The target is a nuclear transport factor 2 family protein from Paludibacterium sp.

Target sequence: MARQINGAVKVARAYFEAMANKDVAGVLALAAEQVTCDSPAGSLSGVQAYRGFHEGFARMLEKLTLQALFGDEERAVIVYRADTLPVKGGYVTEHLTVRAGKIVADQFIYDAAPYAAYLAALPQR

Starting binder sequence: GYSREEIEKRLNILKKMLDEEKRKPKPNKGFLLALLIFARVYYEIGRKEFPSDKELYEKVVSLVREIEEAISQ

Folding the sequences together gives this model.
């Protein structure tokens, strides 16, 4: 069974619902063991690092509000607003790549300009 | 905007989370990356809302550097 109609959209919906409910176990059930995660702040590899990232995010999360969800059998894009302890209503986009019903890659896309300015301003150690 | 007291309370929460993770035999780099993202947000807020507050600035920068160091190990 090489193809499922809108399979990545179904995975992305379950993923978003798990994340919104702070159900990290539910998120991990949808992730491949070798999942990669890329963001403006850094990259992670493997399901154990992915678990830690979602645990940290869940600890800071107040509410997620879904804005849009699109995709096909292999890829999905989720746009949402995140209310977190430091940032209310921040827009986040996640581009998910799905293989065999599991997330194999998760690319976080958000406005990194405030974070990039911090990096550029910090002295070298 | 946030009060100075609220920012400091939230920085203390991040510091507690960092210290707890650092005590583990294998600190999780994904967890530390999440902390870094949020600490950097507080750096930006502090710089914009309290630009002359040297104590707050030094506290936030110290926290960010601690997290970055923990990730590097």
């Amino acid at each position: 069974m090489a193809r499922q109609i809108n399979g990545a959209v179904k995975v992305a919906r379950a993923y978003f619902e798990a994340m919104a409910n702070k159900d990290v176990a539910g998120v991990l059930a949808l992730a491949a063991e070798q999942v990669t995660c890329d963001s403006p702040a850094g990259s992670l590899s493997g399901v154990q690092a992915y678990r830690g990232f979602h645990e940290g995010f869940a600890r800071m999360l107040e509410k997620l509000t879904l804005q849009a969800l699109f995709g096909d059998e292999e890829r999905a894009v989720i746009v949402y607003r995140a209310d977190t302890l430091p940032v209310k209503g921040g827009y986040v986009t996640e581009h998910l790549t799905v293989r065999a019903g599991k997330i194999v890659a998760d690319q976080f896309i958000y406005d990194a300009a405030p974070y990039a300015a911090y990096l550029a301003a910090l002295p070298q150690r | 905007g946030y009060s100075r007291e609220e920012i400091e309370k939230r920085l203390n929460i991040l510091k507690k989370m960092l210290d707890e993770e650092k005590r583990k035999p294998k600190p999780n780099k994904g967890f530390l990356l999440a902390l870094l993202i949020f600490a950097r947000v507080y750096y930006e807020i502090g710089r914009k809302e309290f630009p002359s507050d040297k104590e707050l600035y030094e506290k936030v920068v110290s926290l960010v550097r601690e997290i970055e160091e923990a990730i590097s190990q």

Every structure and every effect on binding described here is a computed prediction, not a measurement.

## Mutant 1: K29→R

Binder K29, in helix 2, only grazes target L44. What does K29→R do?

Result: The predicted effect is neutral, and the starting design remains the incumbent, the best so far. Arginine rests against target L44, but this extra contact between a flexible side chain and the target seems to add little.

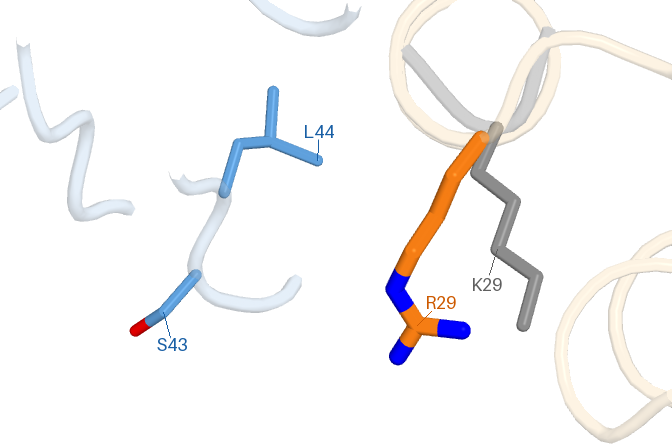
K29→R near target S43 and L44, with the old side chain gray, the new one orange and target residues blue. These views use one predicted model apiece and draw its polar contacts as dashes; a bond that most other predictions lack is treated as absent in the text.

## Mutant 2: R40→E

In helix 2, binder R40 lies against target Y118 and L119. How does the charge reversal R40→E fare?

Result: The change is computed to be favorable, and this mutant becomes the incumbent. E40 meets target Y115 instead, and binder Y42 gains contact with target M60. The benefit may come from this shift in packing more than from the charge itself.

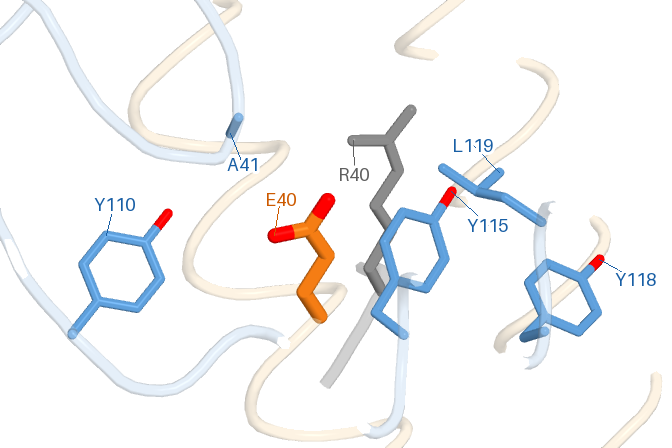
R40→E with target Y115, Y118 and L119.

## Mutant 3: F31→L + Y42→M

On helix 2, binder F31 covers target G52, E55, G56 and R59, while binder Y42 touches target M60. What happens when F31→L + Y42→M replaces both rings?

Result: The predicted effect is strongly negative, so the incumbent stays. L31 reaches only the two target glycines, and M42 sits against target P86. Glycines leave a flat patch on a helix that may suit a broad ring, though either change could be responsible.

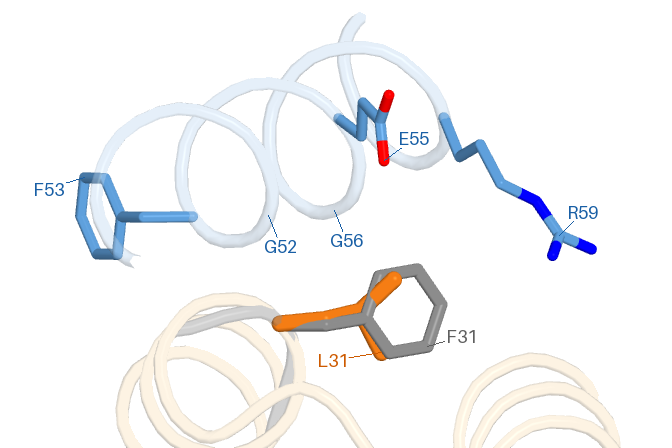
F31→L with target G52, E55, G56 and R59.

## Mutant 4: R10→Q

From helix 1, binder R10 lies along target L85 and hydrogen-bonds to its backbone. What follows from R10→Q?

Result: This mutant is computed to be unfavorable and is dropped. Glutamine scarcely reaches target L85, the hydrogen bond disappears, and binder Y42 leaves target M60. The new side chain is probably too short for the gap.

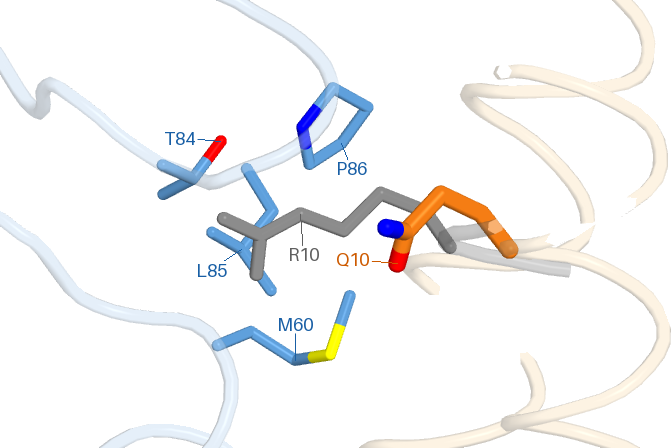
R10→Q with target M60, T84, L85 and P86.

## Mutant 5: F38→K + V61→I

Binder F38, in helix 2, nestles among target F57, M60 and T84, while binder V61, in helix 3, just brushes target Y118. How does F38→K + V61→I compare with the incumbent?

Result: The pair is computed to be highly unfavorable and is not kept. The binder has no reliable placement on the target. A charged lysine in a largely hydrophobic patch is the likelier cause, although it is not tested alone.

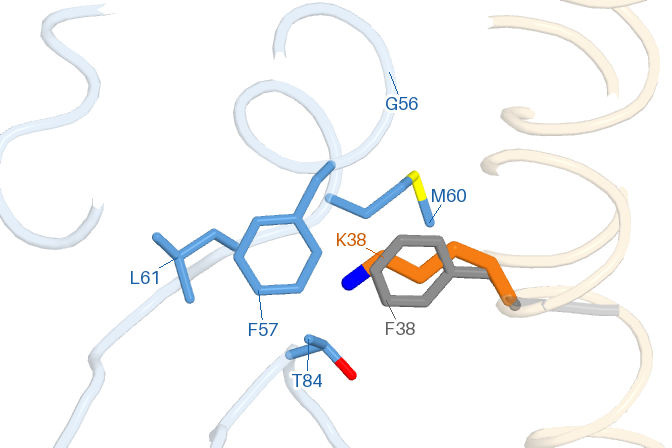
F38→K laid onto the earlier design's pose, with target F57, M60 and T84.

## Mutant 6: Y2→H + L36→F

Binder Y2, in a loop, touches target P86 and V87, and binder L36, in helix 2, skims target A41. What is the effect of Y2→H + L36→F?

Result: Predicted binding is essentially unchanged, and the incumbent stands. H2 hydrogen-bonds to the backbone of target P86, F36 grazes target L119, and binder Y42 loses target M60. Both positions may be tolerant, or gains and losses may cancel.

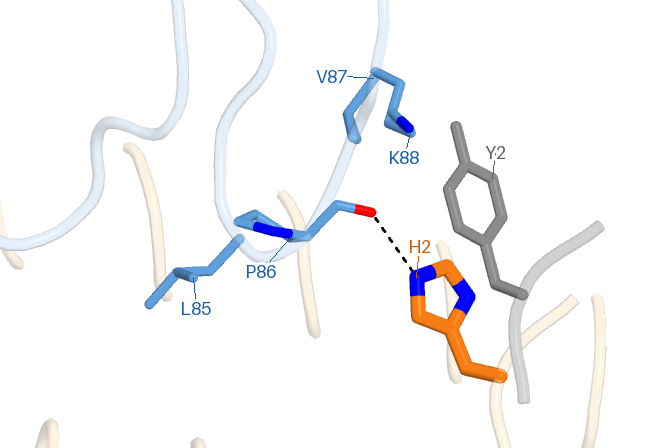
Y2→H with target L85, P86, V87 and K88.

## Mutant 7: I13→M + L33→I + V41→A

Binder I13, in helix 1, has no lasting target contact. In helix 2, L33 sits against target A41, G42, L44 and F53, and binder V41 against target V87. What does I13→M + L33→I + V41→A bring?

Result: The predicted effect is positive, and all three changes enter the incumbent. M13 reaches target L85, I33 keeps the same partners, and binder A41 meets target P86. Binder Y2 gains a hydrogen bond to the target L85 backbone, and binder Y43 and E44 pick up target L119 and Y115 respectively, while binder Y42 loses target M60. A closer fit around the target's L85–P86 loop is plausible, but no single change can be credited.

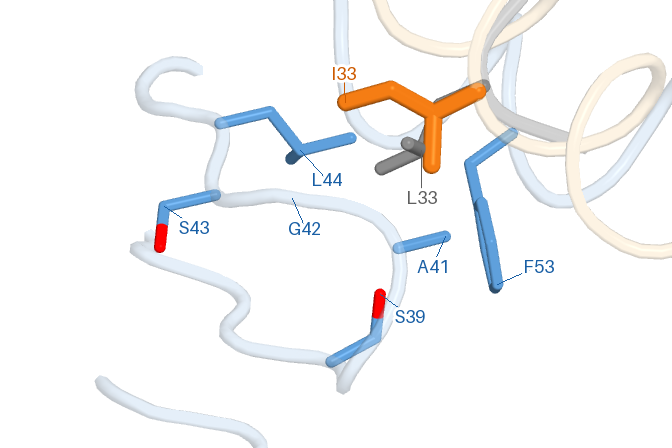
L33→I with target A41, G42, L44 and F53.

## Mutant 8: I45→A

Binder I45, in helix 2, leans on target P86. How does the design respond to I45→A?

Result: A large negative effect is predicted, and isoleucine stays. Alanine makes no persistent contact with the target, suggesting that this position needs enough nonpolar reach to cover the proline ring.

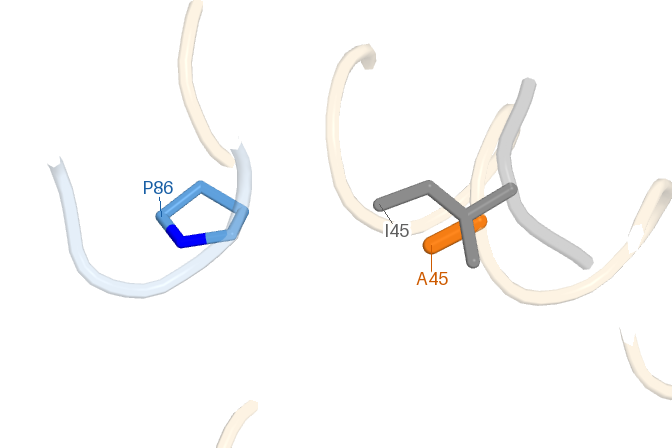
I45→A with target P86.

## Mutant 9: M13→L + G30→D + F31→Y

Binder M13 touches target L85. In helix 2, binder G30 lightly meets target L44, A49, G52 and F53, and binder F31 covers target G52, E55 and G56. Where does M13→L + G30→D + F31→Y lead?

Result: The combination is computed to be strongly unfavorable and is discarded. No dependable bound arrangement emerges. Aspartate may force bulk and charge into a space that suits glycine, but the other changes could contribute.

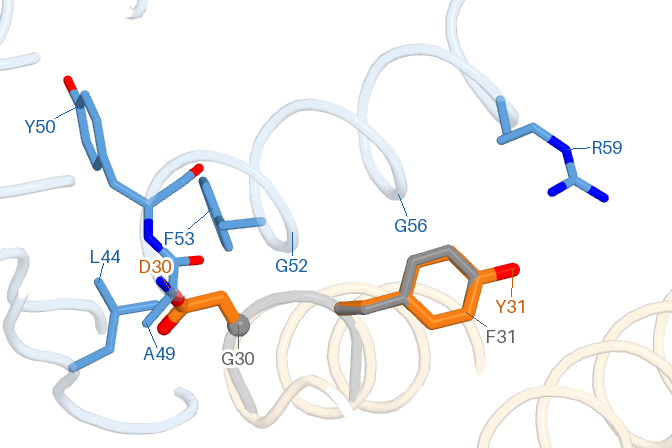
G30→D + F31→Y laid onto the earlier design's pose, with target L44, A49, G52, F53 and G56.

## Mutant 10: N28→M

Binder N28, in the loop before helix 2, hydrogen-bonds to the backbone of target Q48. What comes of N28→M?

Result: The predicted effect is sharply negative, and the incumbent holds. The binder's position becomes uncertain. Methionine cannot donate asparagine's side-chain hydrogen bond, which may anchor this end of the interface. Asparagine also often stabilizes the start of a helix.

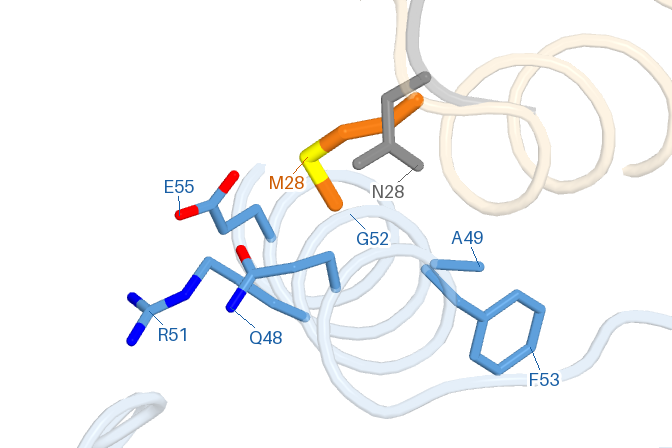
N28→M laid onto the earlier design's pose, with target Q48, A49 and G52.

## Mutant 11: N28→L + A39→R + R65→F

Binder N28 bonds to the target Q48 backbone, binder A39 in helix 2 grazes target Y115, and binder R65 in helix 3 touches and hydrogen-bonds to target Q124. How does N28→L + A39→R + R65→F fare?

Result: This set is computed to be very unfavorable and is rejected, with no trustworthy placement of the binder. Leucine, like methionine, lacks asparagine's amide, so that loss might suffice. The roles of the other changes remain unresolved.

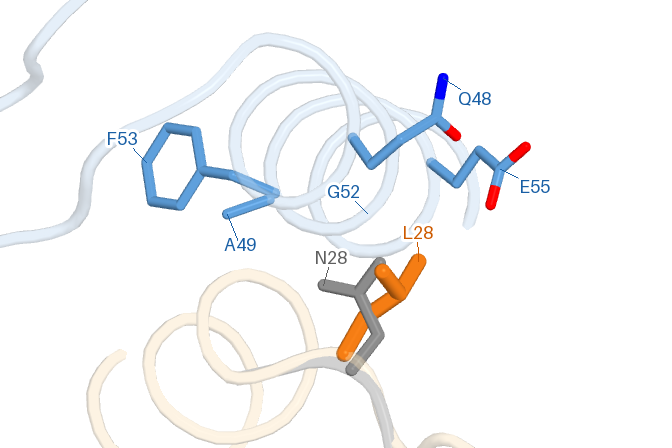
N28→L laid onto the earlier design's pose, with target Q48, A49 and G52.

## Mutant 12: R10→S

In the incumbent, binder R10 rests on target L85. What does R10→S do?

Result: Its predicted effect is strongly negative, and arginine is retained. The mutant settles into no clear binding position. Serine and glutamine both shorten this side chain, which points to reach toward target L85 as the useful property.

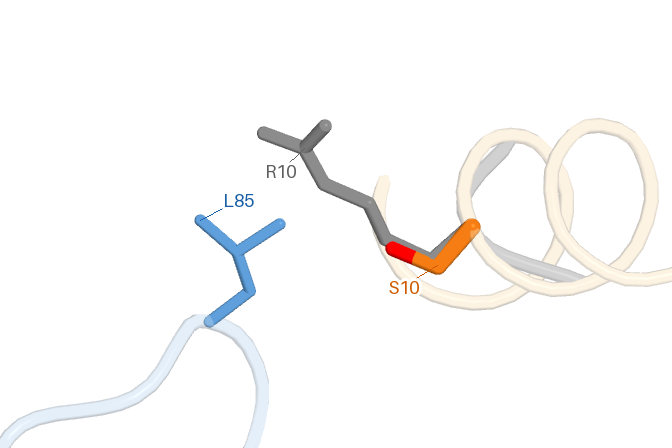
R10→S laid onto the earlier design's pose, with target L85.

## Mutant 13: E40→R + K48→F

Binder E40 touches target Y115 and L119, with a backbone hydrogen bond to the former. Binder K48, further along helix 2, has no stable target contact. What happens with E40→R + K48→F?

Result: The pair is computed to be favorable and gives the new incumbent. R40 only brushes target P40 and A41, and F48 has no regular target partner. Binder E44 gains target P114, while binder Y2 loses its bond to target L85 and binder Y43 leaves target L119. These contacts do not readily explain the gain. Since the opposite change at position 40 helped earlier, either F48 or the altered surroundings may matter.

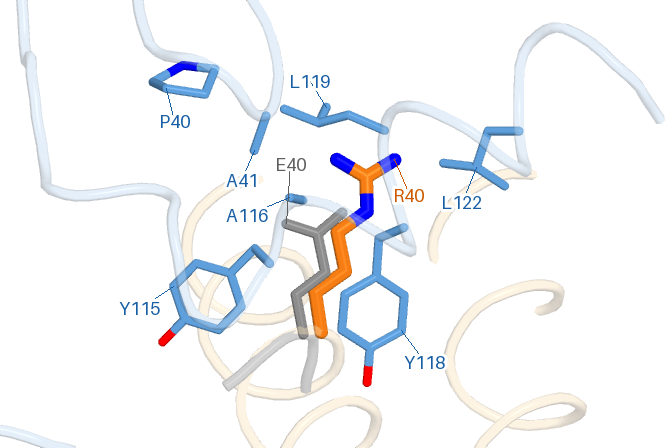
E40→R with target P40, A41, Y115 and L119.

## Mutant 14: F38→I

Binder F38 now contacts target F57, M60, T84 and P86. How does F38→I compare?

Result: The predicted effect is negative, so phenylalanine stays. Isoleucine keeps target M60 and P86 but misses F57 and T84. Binder I37 picks up target F57, binder K29 hydrogen-bonds to the target S43 backbone, and binder L36 loses target A41. Being hydrophobic is apparently not enough here, as the ring spans more of the patch.

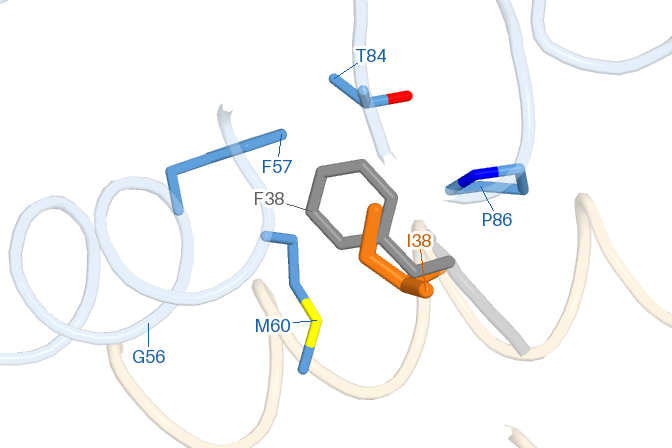
F38→I with target F57, M60, T84 and P86.

## Mutant 15: L14→R + M17→R + A39→Y

On helix 1, binder L14 meets target M60 and binder M17 meets target R59. Binder A39 has no consistent target contact. What is the outcome of L14→R + M17→R + A39→Y?

Result: The mutant is computed to be highly unfavorable and is set aside. Its bound position cannot be assigned with confidence. Arginines may be poorly suited beside the target's nonpolar M60 and positive R59, though the bulky tyrosine could also interfere.

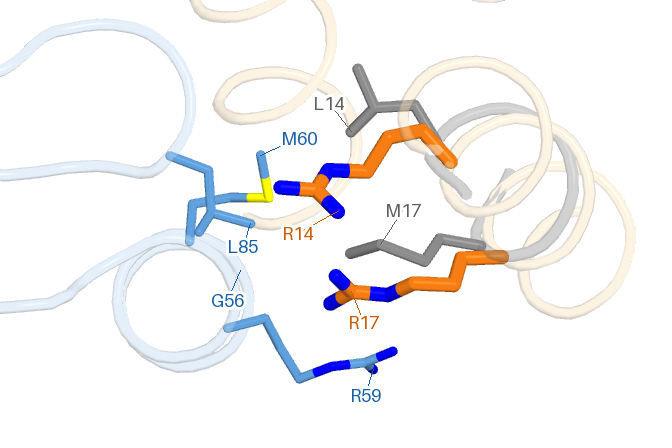
L14→R + M17→R laid onto the earlier design's pose, with target R59 and M60.

## Mutant 16: A39→M + E44→F + I45→F

Along helix 2, binder A39 lacks a regular target partner, binder E44 lies against target P114 and Y115, and binder I45 covers target P86. What does A39→M + E44→F + I45→F produce?

Result: A strongly negative effect is predicted, and the incumbent remains. F44 keeps only target P114, neither M39 nor F45 holds a target contact, and binder Y2 loses its hydrogen bond to the target P86 backbone. Binder R40 and Y57 gain target Y115 and L122 respectively. Losing the proline contact at position 45 may be costly, as with I45→A, but the three changes are not separated.

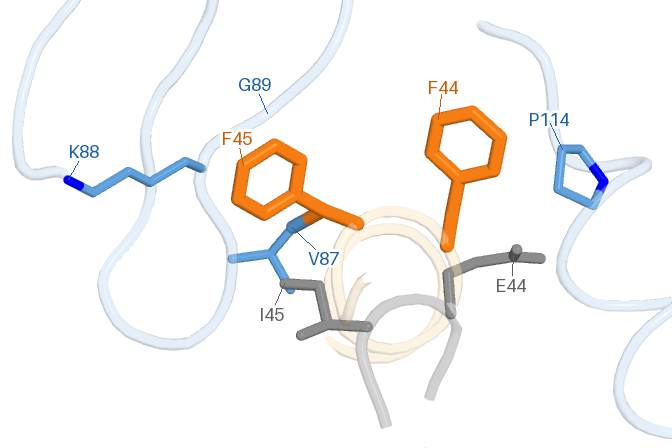
E44→F + I45→F with the old binder laid onto the new pose, near target V87, K88 and P114.

## What the predictions favor

The best design overall is mutant 13, whose predicted binding is far better than that of the start and whose interface is modelled with confidence. It carries I13→M + L33→I + V41→A + K48→F, with position 40 back at arginine.

Final binder sequence: GYSREEIEKRLNMLKKMLDEEKRKPKPNKGFLIALLIFARAYYEIGRFEFPSDKELYEKVVSLVREIEEAISQ

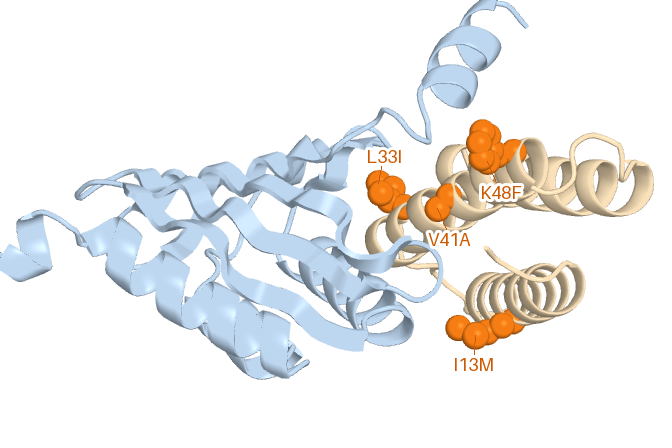
The final complex, with the target pale blue, the binder pale orange and side chains that differ from the start as orange spheres.

The predictions favor a mostly nonpolar face on binder helix 2. Binder I33, A34 and I37 gather around target F53, binder F31 covers target G52 and G56, and binder A41, Y42 and I45 surround target P86. Helix 1 adds M13 and L14 against target M60, and binder M17 against target R59.

Single changes give the clearest preferences: an aromatic ring at binder position 38 for target F57, M60 and T84, isoleucine's reach at 45 for target P86, a long arginine at 10 for target L85, and a hydrogen-bonding asparagine at 28 for the target Q48 backbone. Binder positions 29 and 40 appear more tolerant.

The predictions disfavor shortening binder R10 or I45, removing the ring of F38, and making N28 hydrophobic. With less certainty, because the changes come in groups, they also argue against charge at binder positions 14, 17, 30 and 38, bulky residues at 39, and replacing F31.